Biochemist: The target is SirA, the sporulation inhibitor of replication protein from Bacillaceae.

Target sequence: MRSYQIYSIEKEVAEYYYGRERMFYDLFFQYLYVSGNLKEIIRKQIKYITKPLPILSIHHLMNQSLAKKNELIWDGRKYHMKGNTHENGVEFQLEEQKLLIQAWGNYDSESIFLEALRKFDGRLLAIDIENERFGWIKPIKERKFV

Starting minibinder: SPSSDRRGYSVLEFQLGPLGLSPEEFMDYVRERRRLNVKSAREAVEYFFSSPEGFRDFLKAFRELAESKGIPEEEIREAEEFHRRFWEVLQ

Backbone model:
Amino acid sequence: MRSYQIYSIEKEVAEYYYGRERMFYDLFFQYLYVSGNLKEIIRKQIKYITKPLPILSIHHLMNQSLAKKNELIWDGRKYHMKGNTHENGVEFQLEEQKLLIQAWGNYDSESIFLEALRKFDGRLLAIDIENERFGWIKPIKERKFV
Amino acid sequence: SPSSDRRGYSVLEFQLGPLGLSPEEFMDYVRERRRLNVKSAREAVEYFFSSPEGFRDFLKAFRELAESKGIPEEEIREAEEFHRRFWEVLQ
């Protein structure tokens, strides 16, 4: 099971912290484990550095491009997309400030959707909390890590 | 789960990042020069970003530290605008 969070990052914020994407991971990670007043401050920090997702455009994409080729099901809260054998699949939950993804089986399940998200003119950051992985969905610049 | 030493540290990183100031340097400054009795990043963040008084103290300490490092006035003003927008979200 693979779990992702996707955020649209404000342009000024993405520019300030270009090459320091771990700072975003650390903030989102702490949000899951802190409580009380600090959690509310972190929640508001996340709200400040992120933009609302283009929810209507994402719904349009899900219904126009993906529903015809896959068994895409909307249950009122999540999209469910499964492969022919049910060994592969993905669930998408859209919120105003983030997209939640759970996927299983081969990586084609979420890769088709993630590739489609590159159409949106936003600084979409994908965060895999459990595996300490993070990266921009749309390539903006090639970076060398030394 | 995250180390308790890093609770709140990320908030300071984001607030200090526009001018390249480190959370450690800022914490040393507020403890030593402003005599703020905070033991951790968490305590500092909760003090600075929970009340108008705390936020004014943050802006003062931020500006003083930036000036002591020779950061140009225009850059300080731009960073302060970033902070004011953040404070508005906190309200």

Structural biologist: Every structure and binding outcome here is computed, not measured.

Biochemist: In the first trial, does the binder bind better with R6Q, F14Y, P18V and R42V?

Structural biologist: No, it is predicted to bind far worse, with no reliable placement on the target. In the parent, binder Phe14 nestles among target Tyr17, Met23, Phe24, Leu27, Gln45 and Ile49. A hydroxyl may be unwelcome in that largely greasy pocket, but the other three substitutions also alter contacting residues, so blame cannot be assigned.

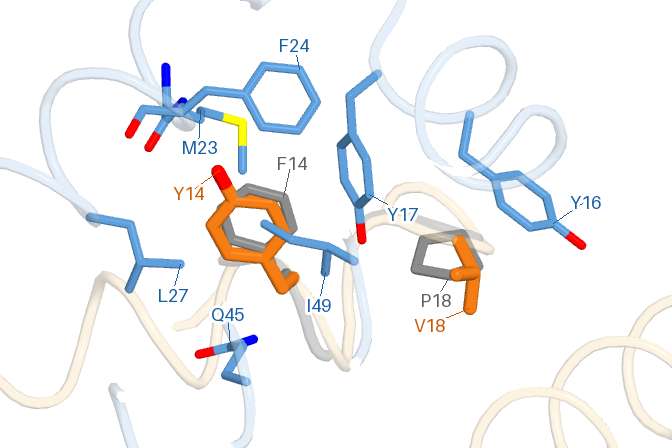
F14Y and P18V near target Tyr16, Tyr17, Met23 and Phe24, with old side chains gray, new ones orange and target residues blue. Dashes in these pictures mark polar contacts in a single prediction; the text follows the consensus of the predictions, so the two can differ.

Biochemist: Which binds more tightly, the parent or a variant with F82Y and F86L?

Structural biologist: Neither; the predictions look equivalent, so the parent stays. In binder helix 5, Tyr82 loses a backbone hydrogen bond to target Tyr48 but reaches Glu12, Val13 and Tyr16. The smaller Leu86 keeps target Tyr48 and gives up Gln45. Gains and losses may cancel.

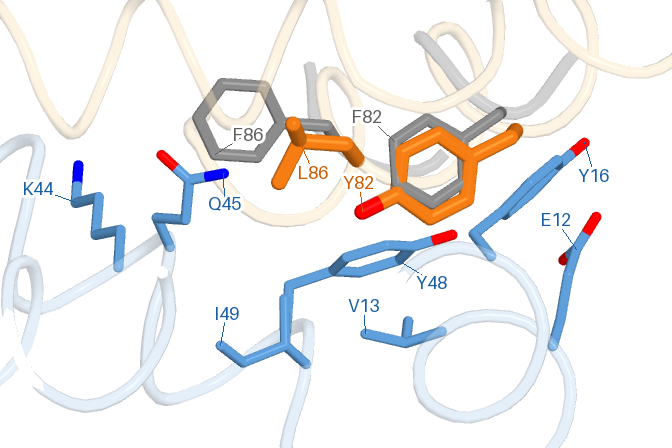
F82Y and F86L beside target Glu12, Tyr16, Gln45 and Tyr48.

Biochemist: Do R7S and R85K leave the target more firmly bound?

Structural biologist: Yes, more firmly in the model, and this becomes the parent. Binder Ser7 only grazes target Val34, where arginine rested. Binder Lys85 still lies against target Tyr48, without arginine's hydrogen bond to it or salt bridge to Glu12. Binder Pro18 gains a backbone hydrogen bond to target Tyr16, but these contacts hardly explain the improvement.

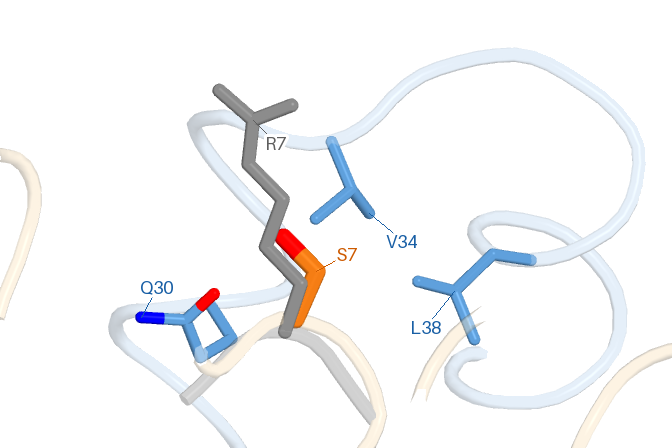
R7S near target Gln30, Val34 and Leu38.

Biochemist: Is binding increased, decreased or unchanged by S7K with R42E?

Structural biologist: Essentially unchanged, by prediction, so neither is kept. Binder Lys7 reaches target Tyr33 and Val34. In helix 3, binder Glu42 stays against target Leu38 but cannot donate arginine's hydrogen bond to the Ser35 backbone. That bond is apparently dispensable, or compensated.

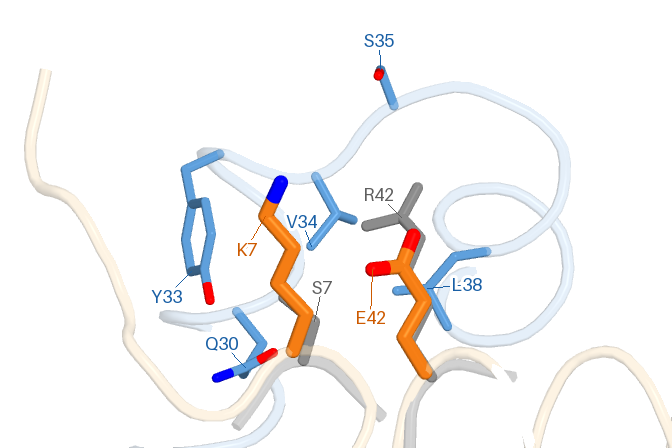
S7K and R42E with target Tyr33, Val34, Ser35 and Leu38.

Biochemist: Would ordering S10L with F82R give me a better binder?

Structural biologist: Yes, a better predicted binder, and both carry forward. In helix 1, binder Leu10 spreads across target Asp26, Leu27 and Gln30, where serine rested only on Leu27. Binder Arg82 keeps the backbone bond to target Tyr48 but loses the ring packing. Binder Arg6 also gains a salt bridge to target Asp26. Leucine's broader coverage is a plausible cause, though it is not isolated.

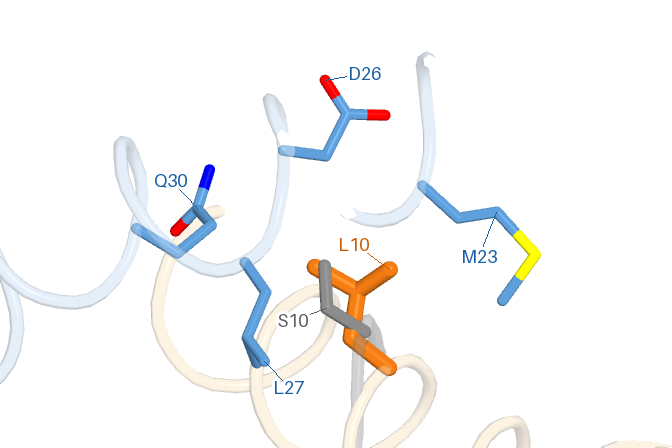
S10L against target Asp26, Leu27 and Gln30.

Biochemist: Would you expect L10E with E46D to destabilise the complex?

Structural biologist: Yes, it is likely destabilised, and severely. Binder Glu10 gives up leucine's packing and puts a negative charge near target Asp26, which should repel it. Binder Asp46 gains a hydrogen bond to target Asn37, which glutamate only brushed, yet it could still share the blame.

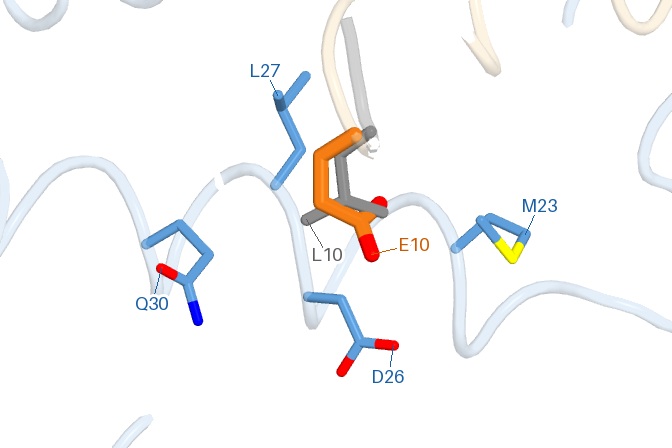
L10E near target Asp26, Leu27 and Gln30.

Biochemist: Does the binder do better with E13D and R82Q?

Structural biologist: No, predicted binding is about the same, and the parent stands. The shorter binder Asp13 loses a salt bridge to target Arg20 but adds a hydrogen bond to Tyr17. Binder Gln82 keeps the backbone bond to target Tyr48 and adds another hydrogen bond there. The reshuffled polar contacts seem to bring no net benefit.

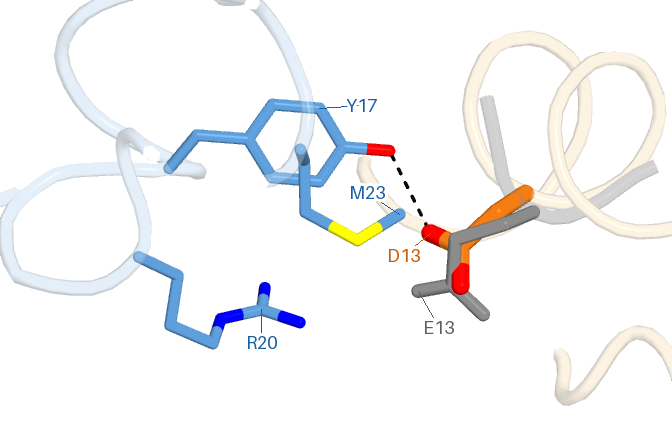
E13D beside target Tyr17, Arg20 and Met23.

Biochemist: Compare S4T plus L10Q with the parent. Which holds tighter?

Structural biologist: Neither, as modelled, so we keep the parent. Binder residue 4 goes from grazing target Leu38 to no stable contact. Binder Gln10 covers target Asp26, Leu27 and Gln30 just as leucine does, suggesting that an uncharged side chain of suitable reach can serve even when polar.

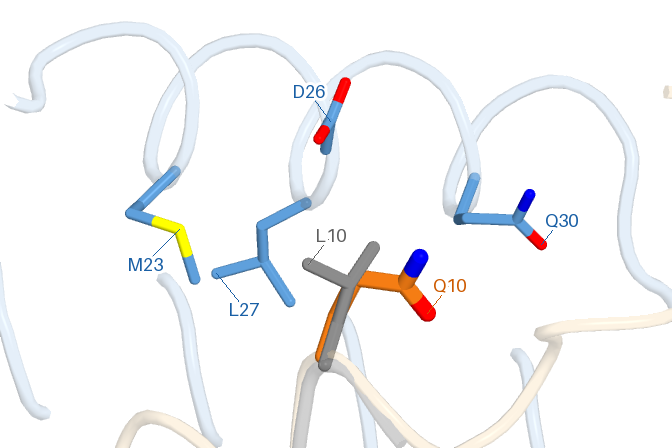
L10Q with target Asp26, Leu27 and Gln30.

Biochemist: What about L10F with E46D? Is the target held more firmly?

Structural biologist: No, far less firmly, the prediction says. Binder Phe10 picks up target Met23 but loses Leu27, so the ring may fit poorly where leucine sits. Binder Asp46 only skims the target, as glutamate did. However, E46D appears in both steep drops involving position 10 and may contribute to each.

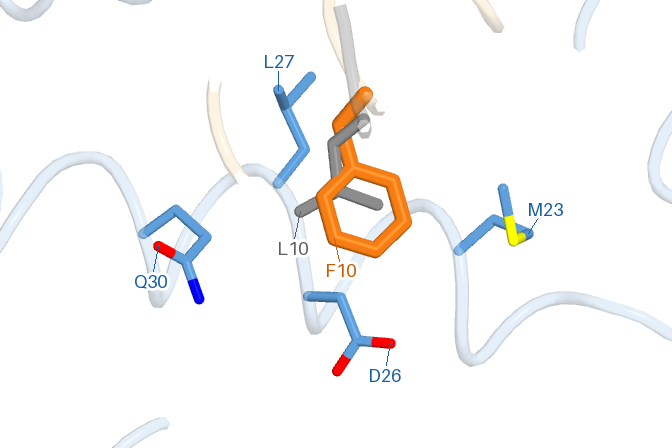
L10F among target Met23, Asp26, Leu27 and Gln30.

Biochemist: How would you classify the effect of L10T with R42E?

Structural biologist: Predicted binding is decreased. Binder Thr10 hydrogen-bonds to target Gln30 and still touches Leu27, but no longer covers Asp26. Binder Glu42 again loses the bond to target Ser35, and binder Arg6 loses its salt bridge. Since R42E was tolerated alongside S7K, threonine's short reach is the likelier cause.

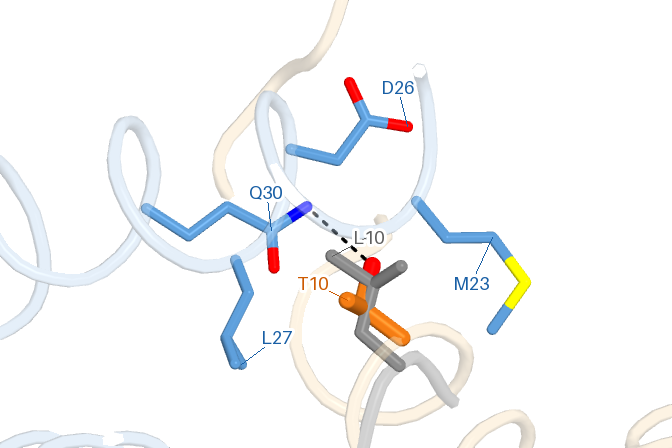
L10T next to target Asp26, Leu27 and Gln30.

Biochemist: Would ordering F14I, E46K, S50N and F86V together get me a better binder?

Structural biologist: No, a far worse one by prediction, with no dependable bound arrangement. Binder residues 46 and 50 make only glancing contact in the parent, whereas Phe14 occupies the pocket and Phe86 rests on target Lys44, Gln45 and Tyr48. Shrinking both rings probably removes important packing, though no single substitution is isolated.

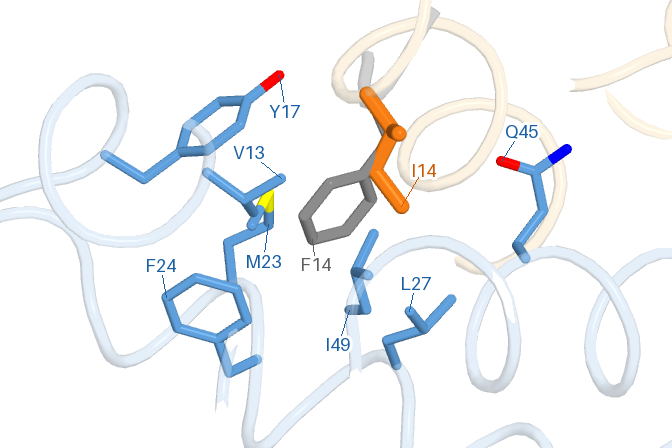
F14I with target Tyr17, Met23, Phe24, Leu27 and Ile49.

Biochemist: Should R82D with V89I destabilise the complex?

Structural biologist: No, its stability likely stays the same, and the parent remains. Binder Asp82 keeps the bond to target Tyr48 despite the charge reversal, as suits a contact made through the backbone. Binder Ile89 retains target Lys44 and extends to Tyr48 without evident benefit.

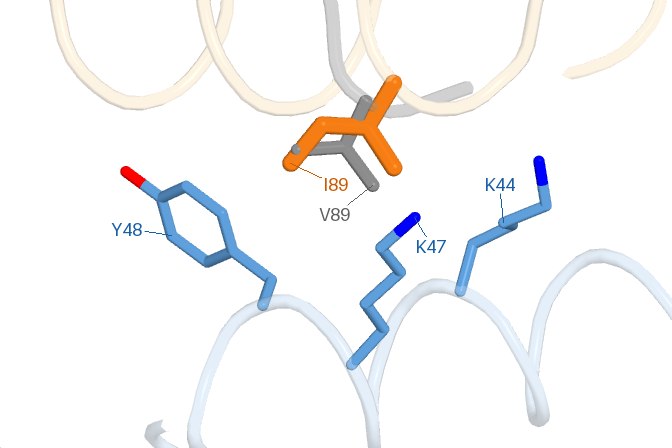
V89I near target Lys44, Lys47 and Tyr48.

Biochemist: Is binding better with D5S and S7P?

Structural biologist: No, it is computed to be about the same, so neither is adopted. Binder Ser5 scarcely reaches the target, and aspartate had no lasting contact. Binder Pro7 trades serine's hydrogen bond to target Gln30 for packing against Gln30 and Val34, while keeping Leu38. This end of helix 1 seems permissive.

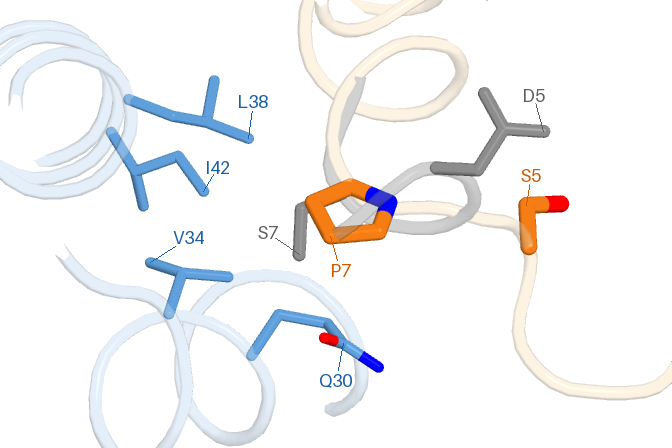
S7P and D5S near target Gln30, Val34 and Leu38.

Biochemist: Which binds more tightly, the parent or a variant with R6S, F14L, Q15L and K85R?

Structural biologist: The parent, by a wide predicted margin. Binder Leu14 no longer reaches target Phe24 or Ile49, suggesting an underfilled pocket. Binder Leu15 loses the hydrogen bond to target Gln45, and Ser6 the salt bridge to Asp26. Binder Arg85 regains its salt bridge to target Glu12, evidently without making up for the rest.

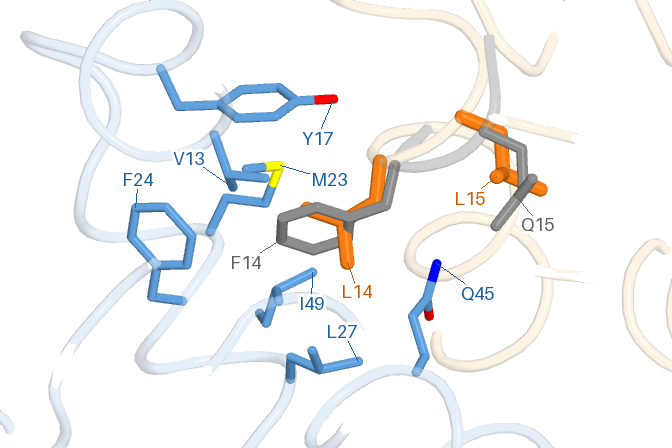
F14L and Q15L with target Tyr17, Phe24, Gln45 and Ile49.

Biochemist: Do S7G, E13D, F14W and F86W leave the target more firmly bound?

Structural biologist: Yes, more firmly in the model, and all four enter the parent. Binder Trp14 keeps every pocket contact of phenylalanine and adds target Val13. Binder Trp86 trades target Lys44 for Ile41, keeps Tyr48, and hydrogen-bonds to Gln45. Binder Gly7 bonds to target Gln30 through its backbone, while Asp13 keeps Met23 but loses Tyr17 and Arg20. The larger rings plausibly fill the surface better, although neither is tested alone.

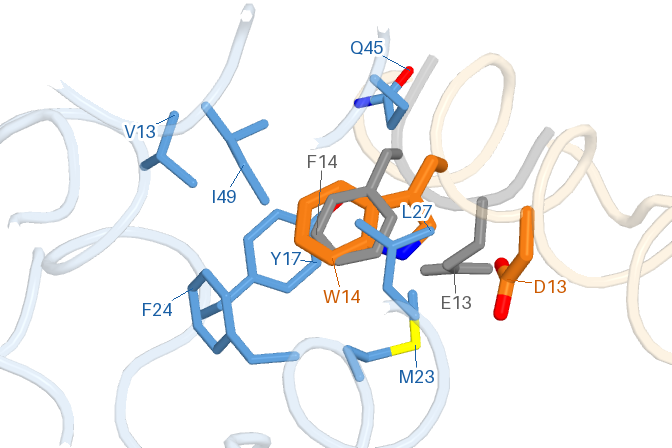
F14W and E13D with target Val13, Tyr17, Met23 and Phe24.

Biochemist: Do Y9F and L90I increase binding, decrease it or leave it unchanged?

Structural biologist: They decrease it, according to the prediction, and are dropped. Binder residue 9 has no consistent target contact either way, and Ile90 touches target Lys44 as leucine did. Elsewhere, both binder tryptophans lose packing against target Gln45, and Val89 against Lys44. A subtle shift in the binder's helices could be responsible, but the substituted residues' own contacts do not explain it.

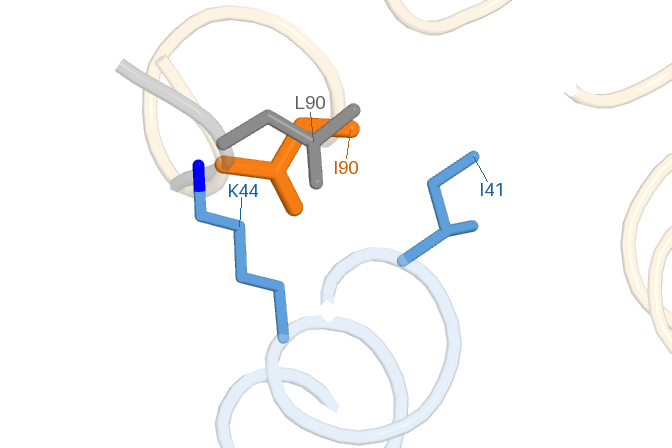
L90I beside target Ile41 and Lys44.

Biochemist: Which design comes out best overall?

Structural biologist: The one carrying S7G, S10L, E13D, F14W, F82R, R85K and F86W. It is predicted to bind far better than the start, with a confidently modelled interface.

Final sequence: SPSSDRGGYLVLDWQLGPLGLSPEEFMDYVRERRRLNVKSAREAVEYFFSSPEGFRDFLKAFRELAESKGIPEEEIREAEERHRKWWEVLQ

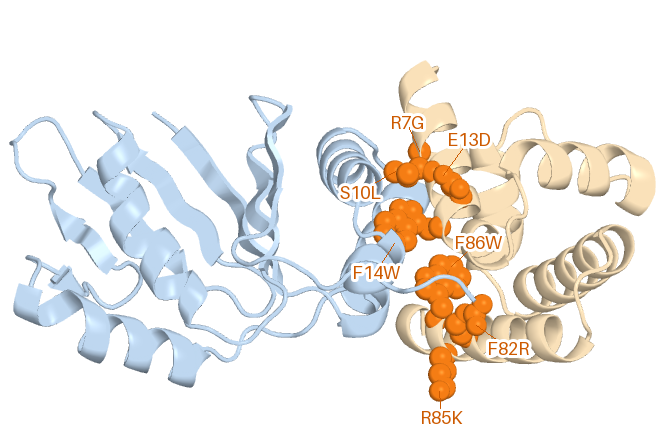
The final complex, with the target pale blue, the binder pale orange and side chains that differ from the start as orange spheres.

Biochemist: So what does this target want from a binder?

Structural biologist: The predictions favor large aromatics at binder positions 14 and 86, with tryptophan at both in the best design. The first fills the pocket around target Tyr17, Met23, Phe24, Leu27 and Ile49; the second covers Ile41, Gln45 and Tyr48. At binder position 10 they favor an uncharged side chain, leucine or glutamine, spanning target Asp26, Leu27 and Gln30.

Around these, the best model has binder Val11, Val45 and Phe49 against target Ile41, Gln15 hydrogen-bonded to Gln45, and Val89 and Leu90 against Lys44. Binder positions 7 and 82 appear to accept varied chemistry, and extra salt bridges are no guarantee of a predicted gain.

The predictions argue against isoleucine, leucine or tyrosine at binder position 14, against glutamate, phenylalanine or threonine at 10, against aspartate at 46, and against Y9F with L90I. Each was tried only in combination, so these are cautions rather than isolated effects.